The target is the alpha subunit of a bacterial acetate CoA-transferase. Its site combines a helix bearing hydrophobic side chains, an adjacent strand and flanking loops.

Target sequence: MKTKLMTLQDATGFFRDGMTIMVGGFMGIGTPSRLVEALLESGVRDLTLIANDTAFVDTGIGPLIVNGRVRKVIASHIGTNPETGRRMISGEMDVVLVPQGTLIEQIRCGGAGLGGFLTPTGVGTVVEEGKQTLTLDGKTWLLERPLRADLALIRAHRCGGTLHTWQPDLSP

Starting binder, a nanobody: QLQLVESGGGLVQAGGSMRLSCAASGSNEGYLMGWHRQAPGKQRELVAAILLGLVVYDDSVKGRFTISRDNTKNTVYLQMNSLKVEDTAVYYCARYRNSRRGLKYWGQGTQVTVSS

This is the structural model for those sequences.
């Protein structure tokens, strides 16, 4: 599998309702703001977003949530954006909480074509809900499944200049 | 199976205070937890909800009610101050399911009656 770099304009040609998009960044830092703006301008809806967090109402992917473009969020932290919580409560948006290390490993497994992995992380918590467990040598493990996306949006930076690019996930 | 048991309801005079508790039979850590209420002849409505540090209140209770939780006891609290007759209702505890479109596990409810 090869990762293909493309311009922002090229990526907008892939935007479709119902897409699953991985968005980079932490609390909006390192999130490609121009790309988020392009998603808003395109009018796409029913997005599934995979991100570390839902940032704030006005940063990172927060505006996509505030403007009602997101059907589902898979994230490790939602506490800084009250609109995420409000939409979860109303049922307007599905929210799947995943521990940060588990989320990274789910993405890696998807990229590698693996079927999943076993971890003790999340056993006995909300993370376990709806998942299989296995007992090995007297210890309980949680079976986690891979995550895949139609596009992966990350910010790139070159020495001596700033270049905004992103990389689609070429593992369908 | 998950069970949610509310307690602390009863009769109180207007202007008074009351604290509701919701004990879960299993860990509620990391779950979105909420209090809802249903007045006679009305639909069940959200009162307050809590997830980690995020708290949401209905406008009618802001400044008067406080939701909190104690994860070591798997218990969620609703402190109700400056109670009004309009707060009279059956109060229900809810635990929201992960990724299930607002689906909830409900308690049996506790009656709160505010007399004038």
């Amino acid at each position: 599998m090869k990762t293909k770099l493309m311009t922002l304009q090229d990526a907008t040609g892939f935007f479709r309702d119902g897409m699953t998009i991985m968005v980079g960044g932490f609390m909006g830092i390192g999130t490609p703001s121009r790309l988020v703006e392009a998603l808003l301008e395109s009018g796409v809806r029913d997005l599934t977003l995979i991100a570390n967090d839902t940032a704030f109402v006005d940063t990172g992917i927060g505006p996509l949530i505030v403007n009602g473009r997101v059907r589902k969020v898979i994230a490790s932290h939602i506490g800084t954006n009250p609109e995420t919580g409000r939409r979860m409560i109303s049922g307007e948006m599905d929210v799947v909480l995943v521990p940060q290390g588990t989320l990274i490993e789910q993405i890696r497994c998807g990229g590698a074509g693996l079927g999943g992995f076993l971890t003790p992380t999340g056993v006995g918590t909300v993370v376990e809900e709806g998942k299989q467990t296995l007992t090995l040598d007297g210890k309980t493990w949680l079976l986690e499944r891979p995550l895949r996306a139609d596009l992966a949006l990350i910010r790139a930076h070159r020495c001596g200049g700033t270049l905004h690019t992103w990389q689609p996930d070429l593992s369908p | 199976q998950l069970q949610l048991v509310e307690s602390g309801g009863g009769l109180v005079q207007a202007g008074g205070s009351m604290r509701l508790s919701c004990a879960a039979s299993g860990s509620n850590e990391g779950y979105l937890m909420g209090w809802h209420r249903q007045a006679p002849g009305k639909q069940r409505e959200l009162v307050a909800a809590i997830l980690l540090g995020l708290v949401v209140y209905d406008d009618s209770v802001k400044g008067r009610f406080t939701i909190s939780r104690d994860n070591t006891k798997n218990t969620v609290y609703l402190q109700m101050n400056s109670l009004k007759v309009e707060d009279t209702a059956v109060y229900y505890c809810a635990r929201y399911r992960n990724s299930r479109r607002g689906l909830k596990y409900w308690g049996q409810g506790t009656q709160v009656t505010v007399s004038s």

Numbering is sequential along each chain, not by an antibody scheme. All structures here are computed, so every effect on binding is a prediction rather than a measurement.

Initially, binder L32, L46, A49, V56 and Y96 gather around target I89 on the helix, while CDR3 follows the strand from target D94 to L97. Each variant is built from the best design so far, called the template.

The V56→F variant, altered in CDR2, is predicted to be a weaker binder than the starting template. Valine rests against target I89, whereas the phenylalanine variant cannot be placed reliably. The larger ring may be hard to accommodate in this interface.

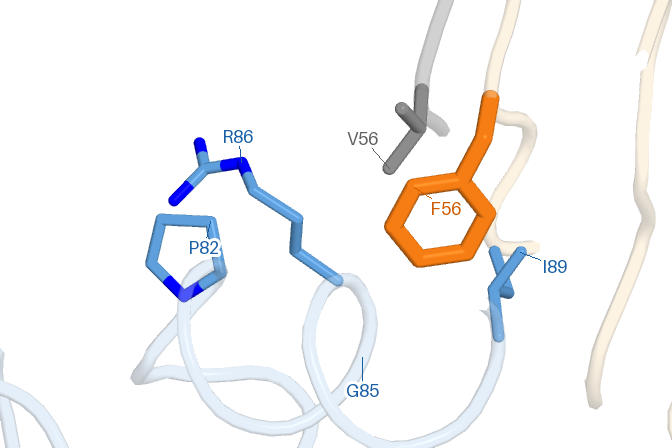
V56→F beside target P82, G85, R86 and I89, with the old side chain gray, the new one orange and target residues blue. In every panel, a dashed line is a polar contact in that particular model; the description keeps to bonds found in a majority of the models.

The predicted affinity conferred by R101→S, in CDR3, exceeds that of the template. Arginine forms a salt bridge with target D94 but lies near the like charge of target R71. Serine instead touches target M88 and hydrogen-bonds to the V95 backbone. These contacts and the relief of repulsion plausibly outweigh losing the salt bridge and binder S99's packing against target V96. This variant becomes the template.

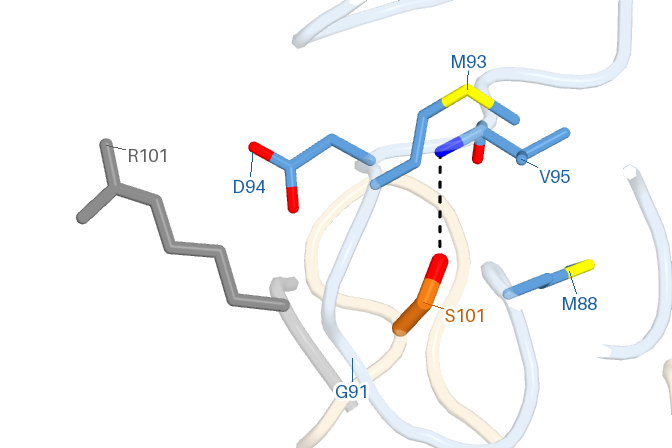
R101→S with target M88, G91, D94 and V95.

Once G30→Y + L32→A + G53→E is made, the binder is expected to grip the target far more loosely than the template does. In CDR1, G30 grazes target L97 and V126, and L32 covers M88 and I89; G53 in CDR2 has no stable contact. No dependable complex emerges. Added bulk at 30 or lost hydrophobic surface at 32 could contribute, but the effects are not separated.

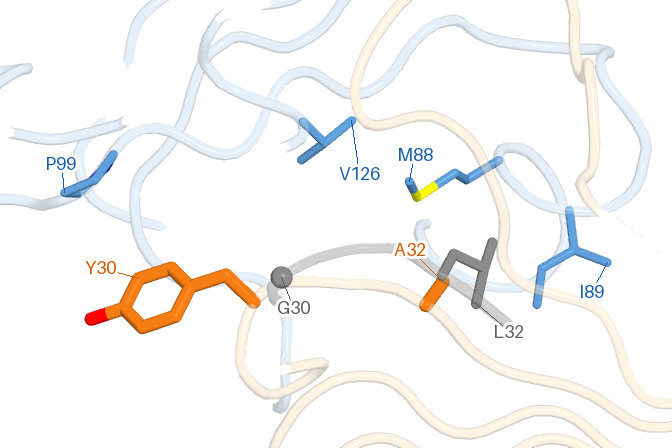
G30→Y and L32→A with target M88, I89, P99 and V126.

Relative to the template, G30→Y alone makes the nanobody a far poorer binder in prediction. Glycine's light touch on target L97 and V126 gives way to an uncertain placement. This substitution is thus damaging by itself, perhaps because the loop relies on glycine's small size or backbone freedom.

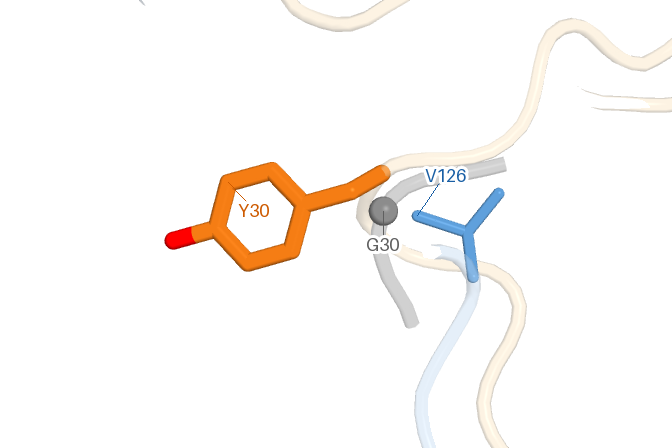
G30→Y near target V126.

The V56→F variant, now built from the template carrying S101, is again the weaker binder as modeled. Valine's contact with target I89 has no reliably placed successor, so the change in CDR3 has not altered the verdict.

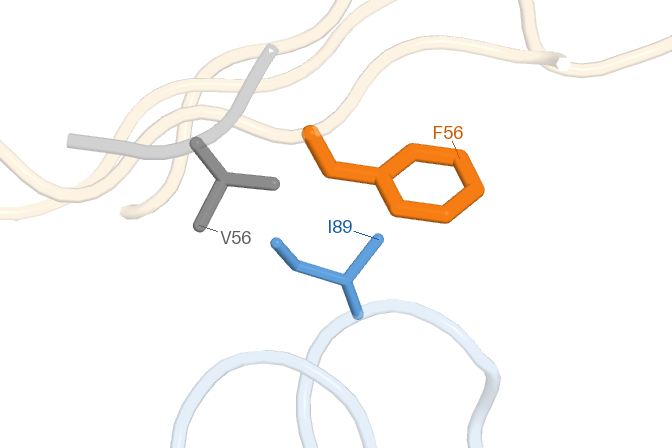
V56→F beside target I89.

The computed affinity conferred by G30→Y + Y96→W + L103→E trails far behind the template's. In CDR3, Y96 leans on target I89, while L103 has no lasting partner. The variant finds no convincing orientation. Since G30→Y alone suffices for a large loss, little can be learned about its companions.

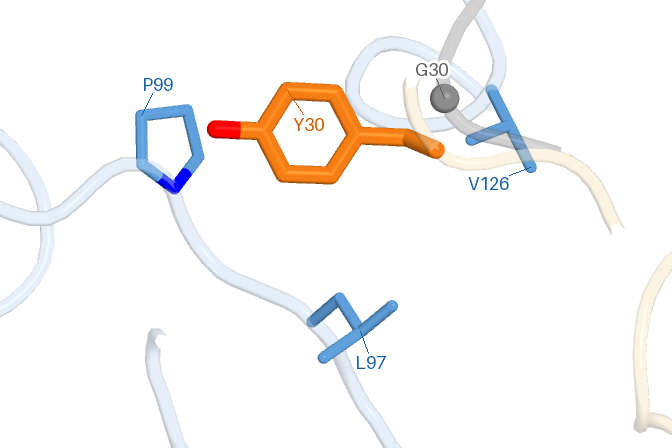
G30→Y with target L97, P99 and V126.

With G30→Y + G53→E + S99→E, the predicted grip is much looser than the template's. S99 in CDR3 only brushes target D94, V95 and V96, and the new contacts cannot be assigned. Glutamate there might be repelled by target D94, although tyrosine at binder position 30 could explain the result unaided.

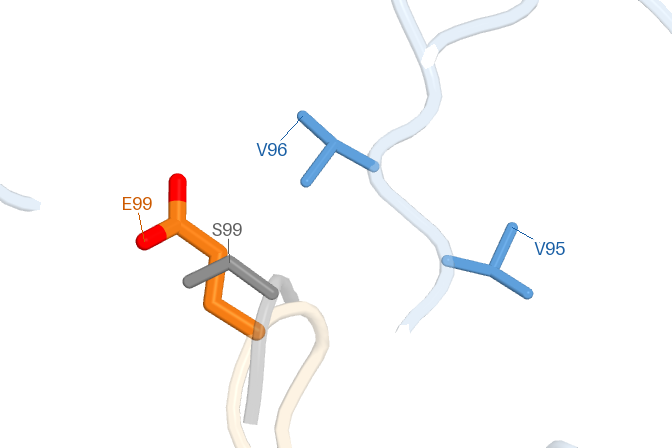
S99→E beside target V95 and V96.

Relative to the template, L52→Q in CDR2 yields a roughly equivalent predicted binder. Leucine has no persistent contact, while glutamine hydrogen-bonds to the backbone of target S76. That bond may only repay the cost of taking the amide out of water. The template keeps leucine.

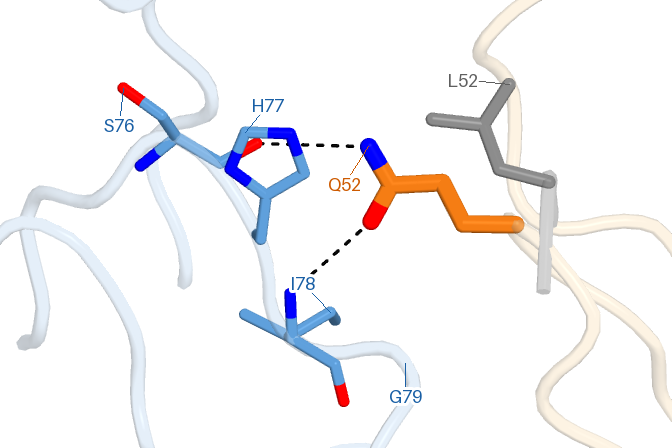
L52→Q at target S76, H77, I78 and G79.

The L51→V variant is predicted to be much the weaker binder. This CDR2 leucine nestles against target I78 and L97, and with valine the binding arrangement becomes uncertain. In an otherwise unchanged loop, the shorter side chain probably leaves that hydrophobic patch poorly covered.

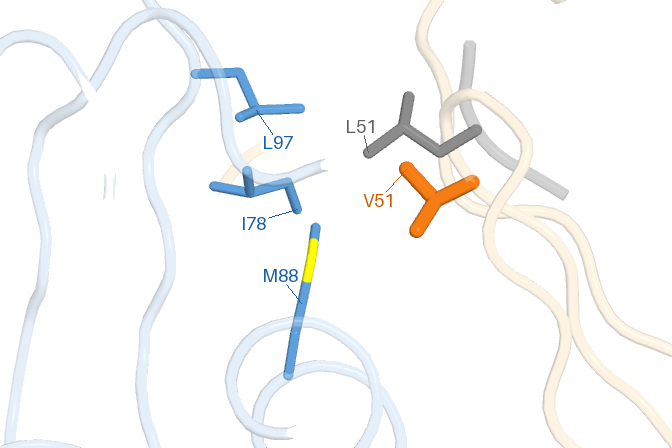
L51→V with target I78, M88 and L97.

The modeled affinity conferred by G30→Y + L52→Q + S99→E falls far below the template's. The original residues touch the target lightly at most, and their replacements give no trustworthy complex. Glutamine at 52, tolerated alone, does not rescue a combination containing G30→Y.

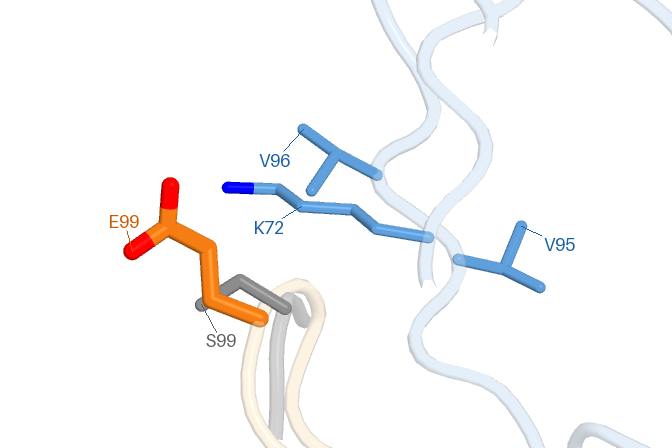
S99→E with target K72, V95 and V96.

Once E29→Y + S99→V + K104→V is made, the binder is expected to hold the target far more loosely. E29 in CDR1 lies against target T125 and shares a backbone hydrogen bond with V126; in CDR3, S99 is marginal and K104 makes no steady contact. The variant has no well-defined placement. Altered loop conformations are a possible cause, but no substitution can be singled out.

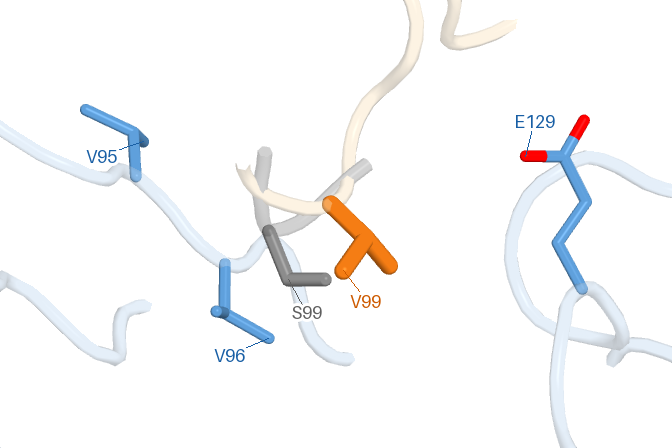
S99→V with target V95, V96 and E129.

Relative to the template, E29→W + R97→Y + S101→Y makes a far poorer predicted binder. Aromatic rings replace three polar side chains, removing the charge with which CDR3's R97 pairs with target E129 and the small serine that bonds to the target V95 backbone. Either change could matter, as could bulk at 29, but the new contacts are unresolved.

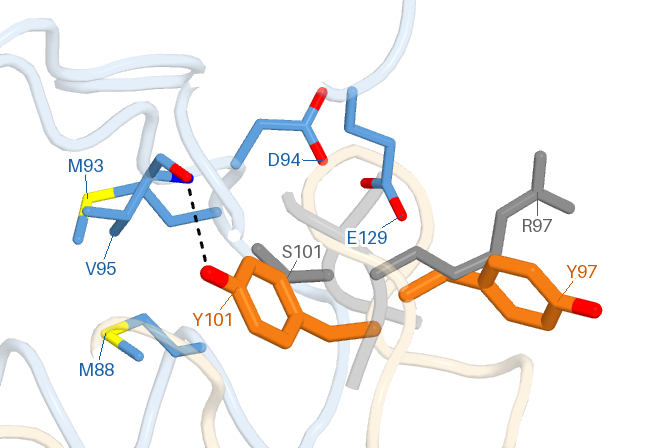
S101→Y and R97→Y with target M88, D94, V95 and E129.

The L51→V + L52→Q + G53→E variant is predicted to be by far the stronger binder. V51 keeps contact with target I78 while giving up L97, Q52 hydrogen-bonds to the backbone of target S76, I78 and G79, and E53 settles against G79. Elsewhere, binder N98 gains a bond to the target V126 backbone, and binder S99 and S101 meet target V96 and G91, respectively.

Alone, L51→V is harmful and L52→Q neutral, which suggests that these neighbors cooperate: a smaller residue at 51 may let glutamine engage the target loop more fully. The contribution of E53 is not isolated. All three substitutions enter the template.

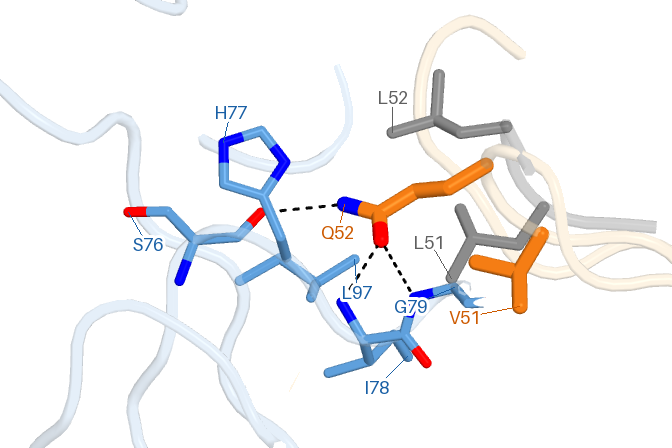
L52→Q and L51→V with target S76, I78, G79 and L97.

The predicted affinity conferred by G30→Y trails that of the new template by a wide margin. Where glycine scarcely reaches the target, tyrosine lies against L97, V98 and P99, and binder Y31, Q52 and E53 also gain contacts. Meanwhile, binder S27 and E29 lose their hold on target G124, T125 and V126. The ring may strain CDR1, though the contacts alone do not explain so large a loss.

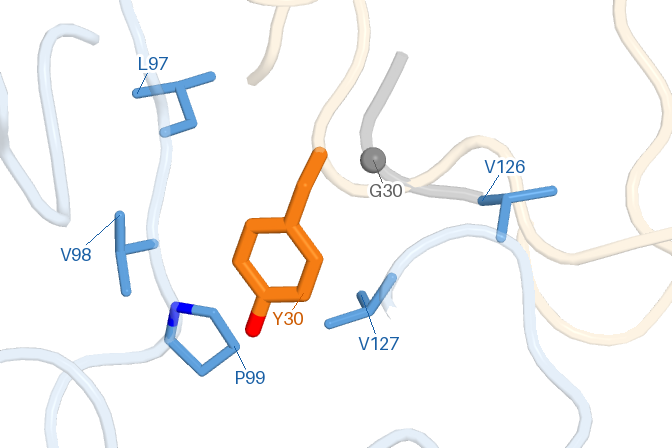
G30→Y with target L97, V98, P99 and V126.

Once V56→F is made in this template, the binder is predicted to grip the target more tightly. Valine reaches only target I89, whereas phenylalanine spreads along the helix over G85, R86 and I89. Binder R95 gains contact with target V126, and binder Y105 with target E129. The same S27 and E29 contacts vanish as in the preceding variant, so they appear dispensable. Because this substitution is unfavorable before CDR2 is remodeled, the changes at 51–53 probably let the ring fit. The variant becomes the template.

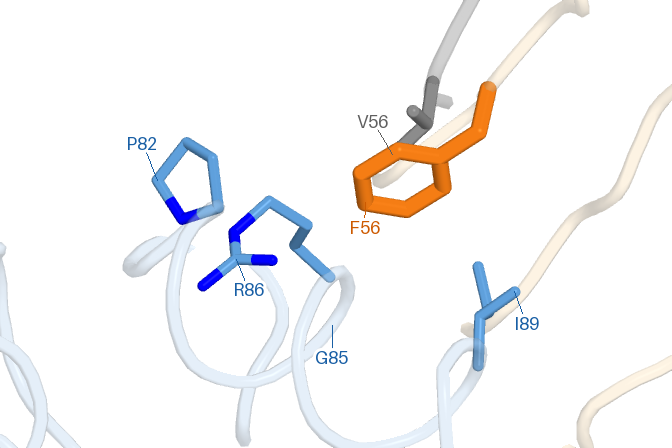
V56→F with target P82, G85, R86 and I89.

Relative to the template, Q52→V + R95→F + R97→K gives a much poorer computed binder. V52 touches target G79 but lacks glutamine's amide for bonding to the loop backbone. In CDR3, F95 retains contact with target V126, while K97 exchanges the salt bridge to target E129 for a bond to its backbone. The binder shifts, forming new CDR3 bonds to target M88, D94 and V95, while binder L54 parts from target G79 and binder N98 loses its bond to target L97. Lost polar anchoring is a plausible cause, though the substitutions are not tested separately. The template stands.

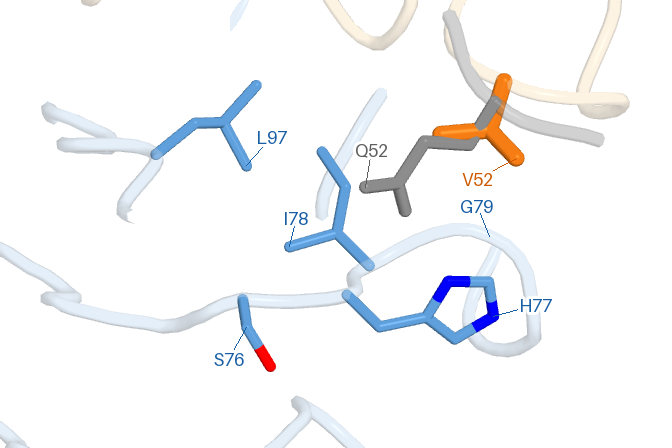
Q52→V with target S76, H77, I78 and G79.

The best design overall carries L51→V + L52→Q + G53→E + V56→F + R101→S and is predicted to bind far better than the starting nanobody.

Final sequence: QLQLVESGGGLVQAGGSMRLSCAASGSNEGYLMGWHRQAPGKQRELVAAIVQELVFYDDSVKGRFTISRDNTKNTVYLQMNSLKVEDTAVYYCARYRNSRSGLKYWGQGTQVTVSS

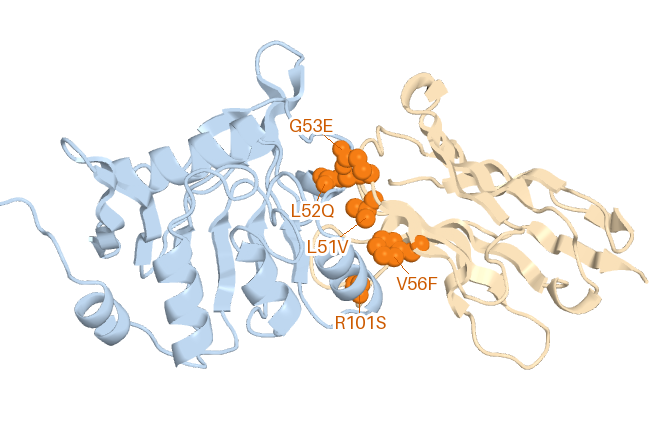
The final complex, with the target pale blue, the binder pale orange and side chains that differ from the start as orange spheres.

For this target, the predictions favor a hydrophobic center flanked by polar anchors. Binder L32, A49 and F56 cover the helix around target I89, V51 meets target I78, and Y31 lies on target L97 and V126. On one flank, an amide at binder 52 bonds to the backbone of the target's S76–G79 loop. On the other, binder N98 bonds to the strand, while the positive R97 and the phenol of Y105 engage target E129. Serine is preferred to arginine at binder 101, although it keeps no steady contact in the final complex.

The predictions disfavor tyrosine in place of binder G30 in every setting tried, as well as the combinations that replace R97 or Q52. Valine at 51 is favored only alongside Q52 and E53, and phenylalanine at 56 only once all three are in place.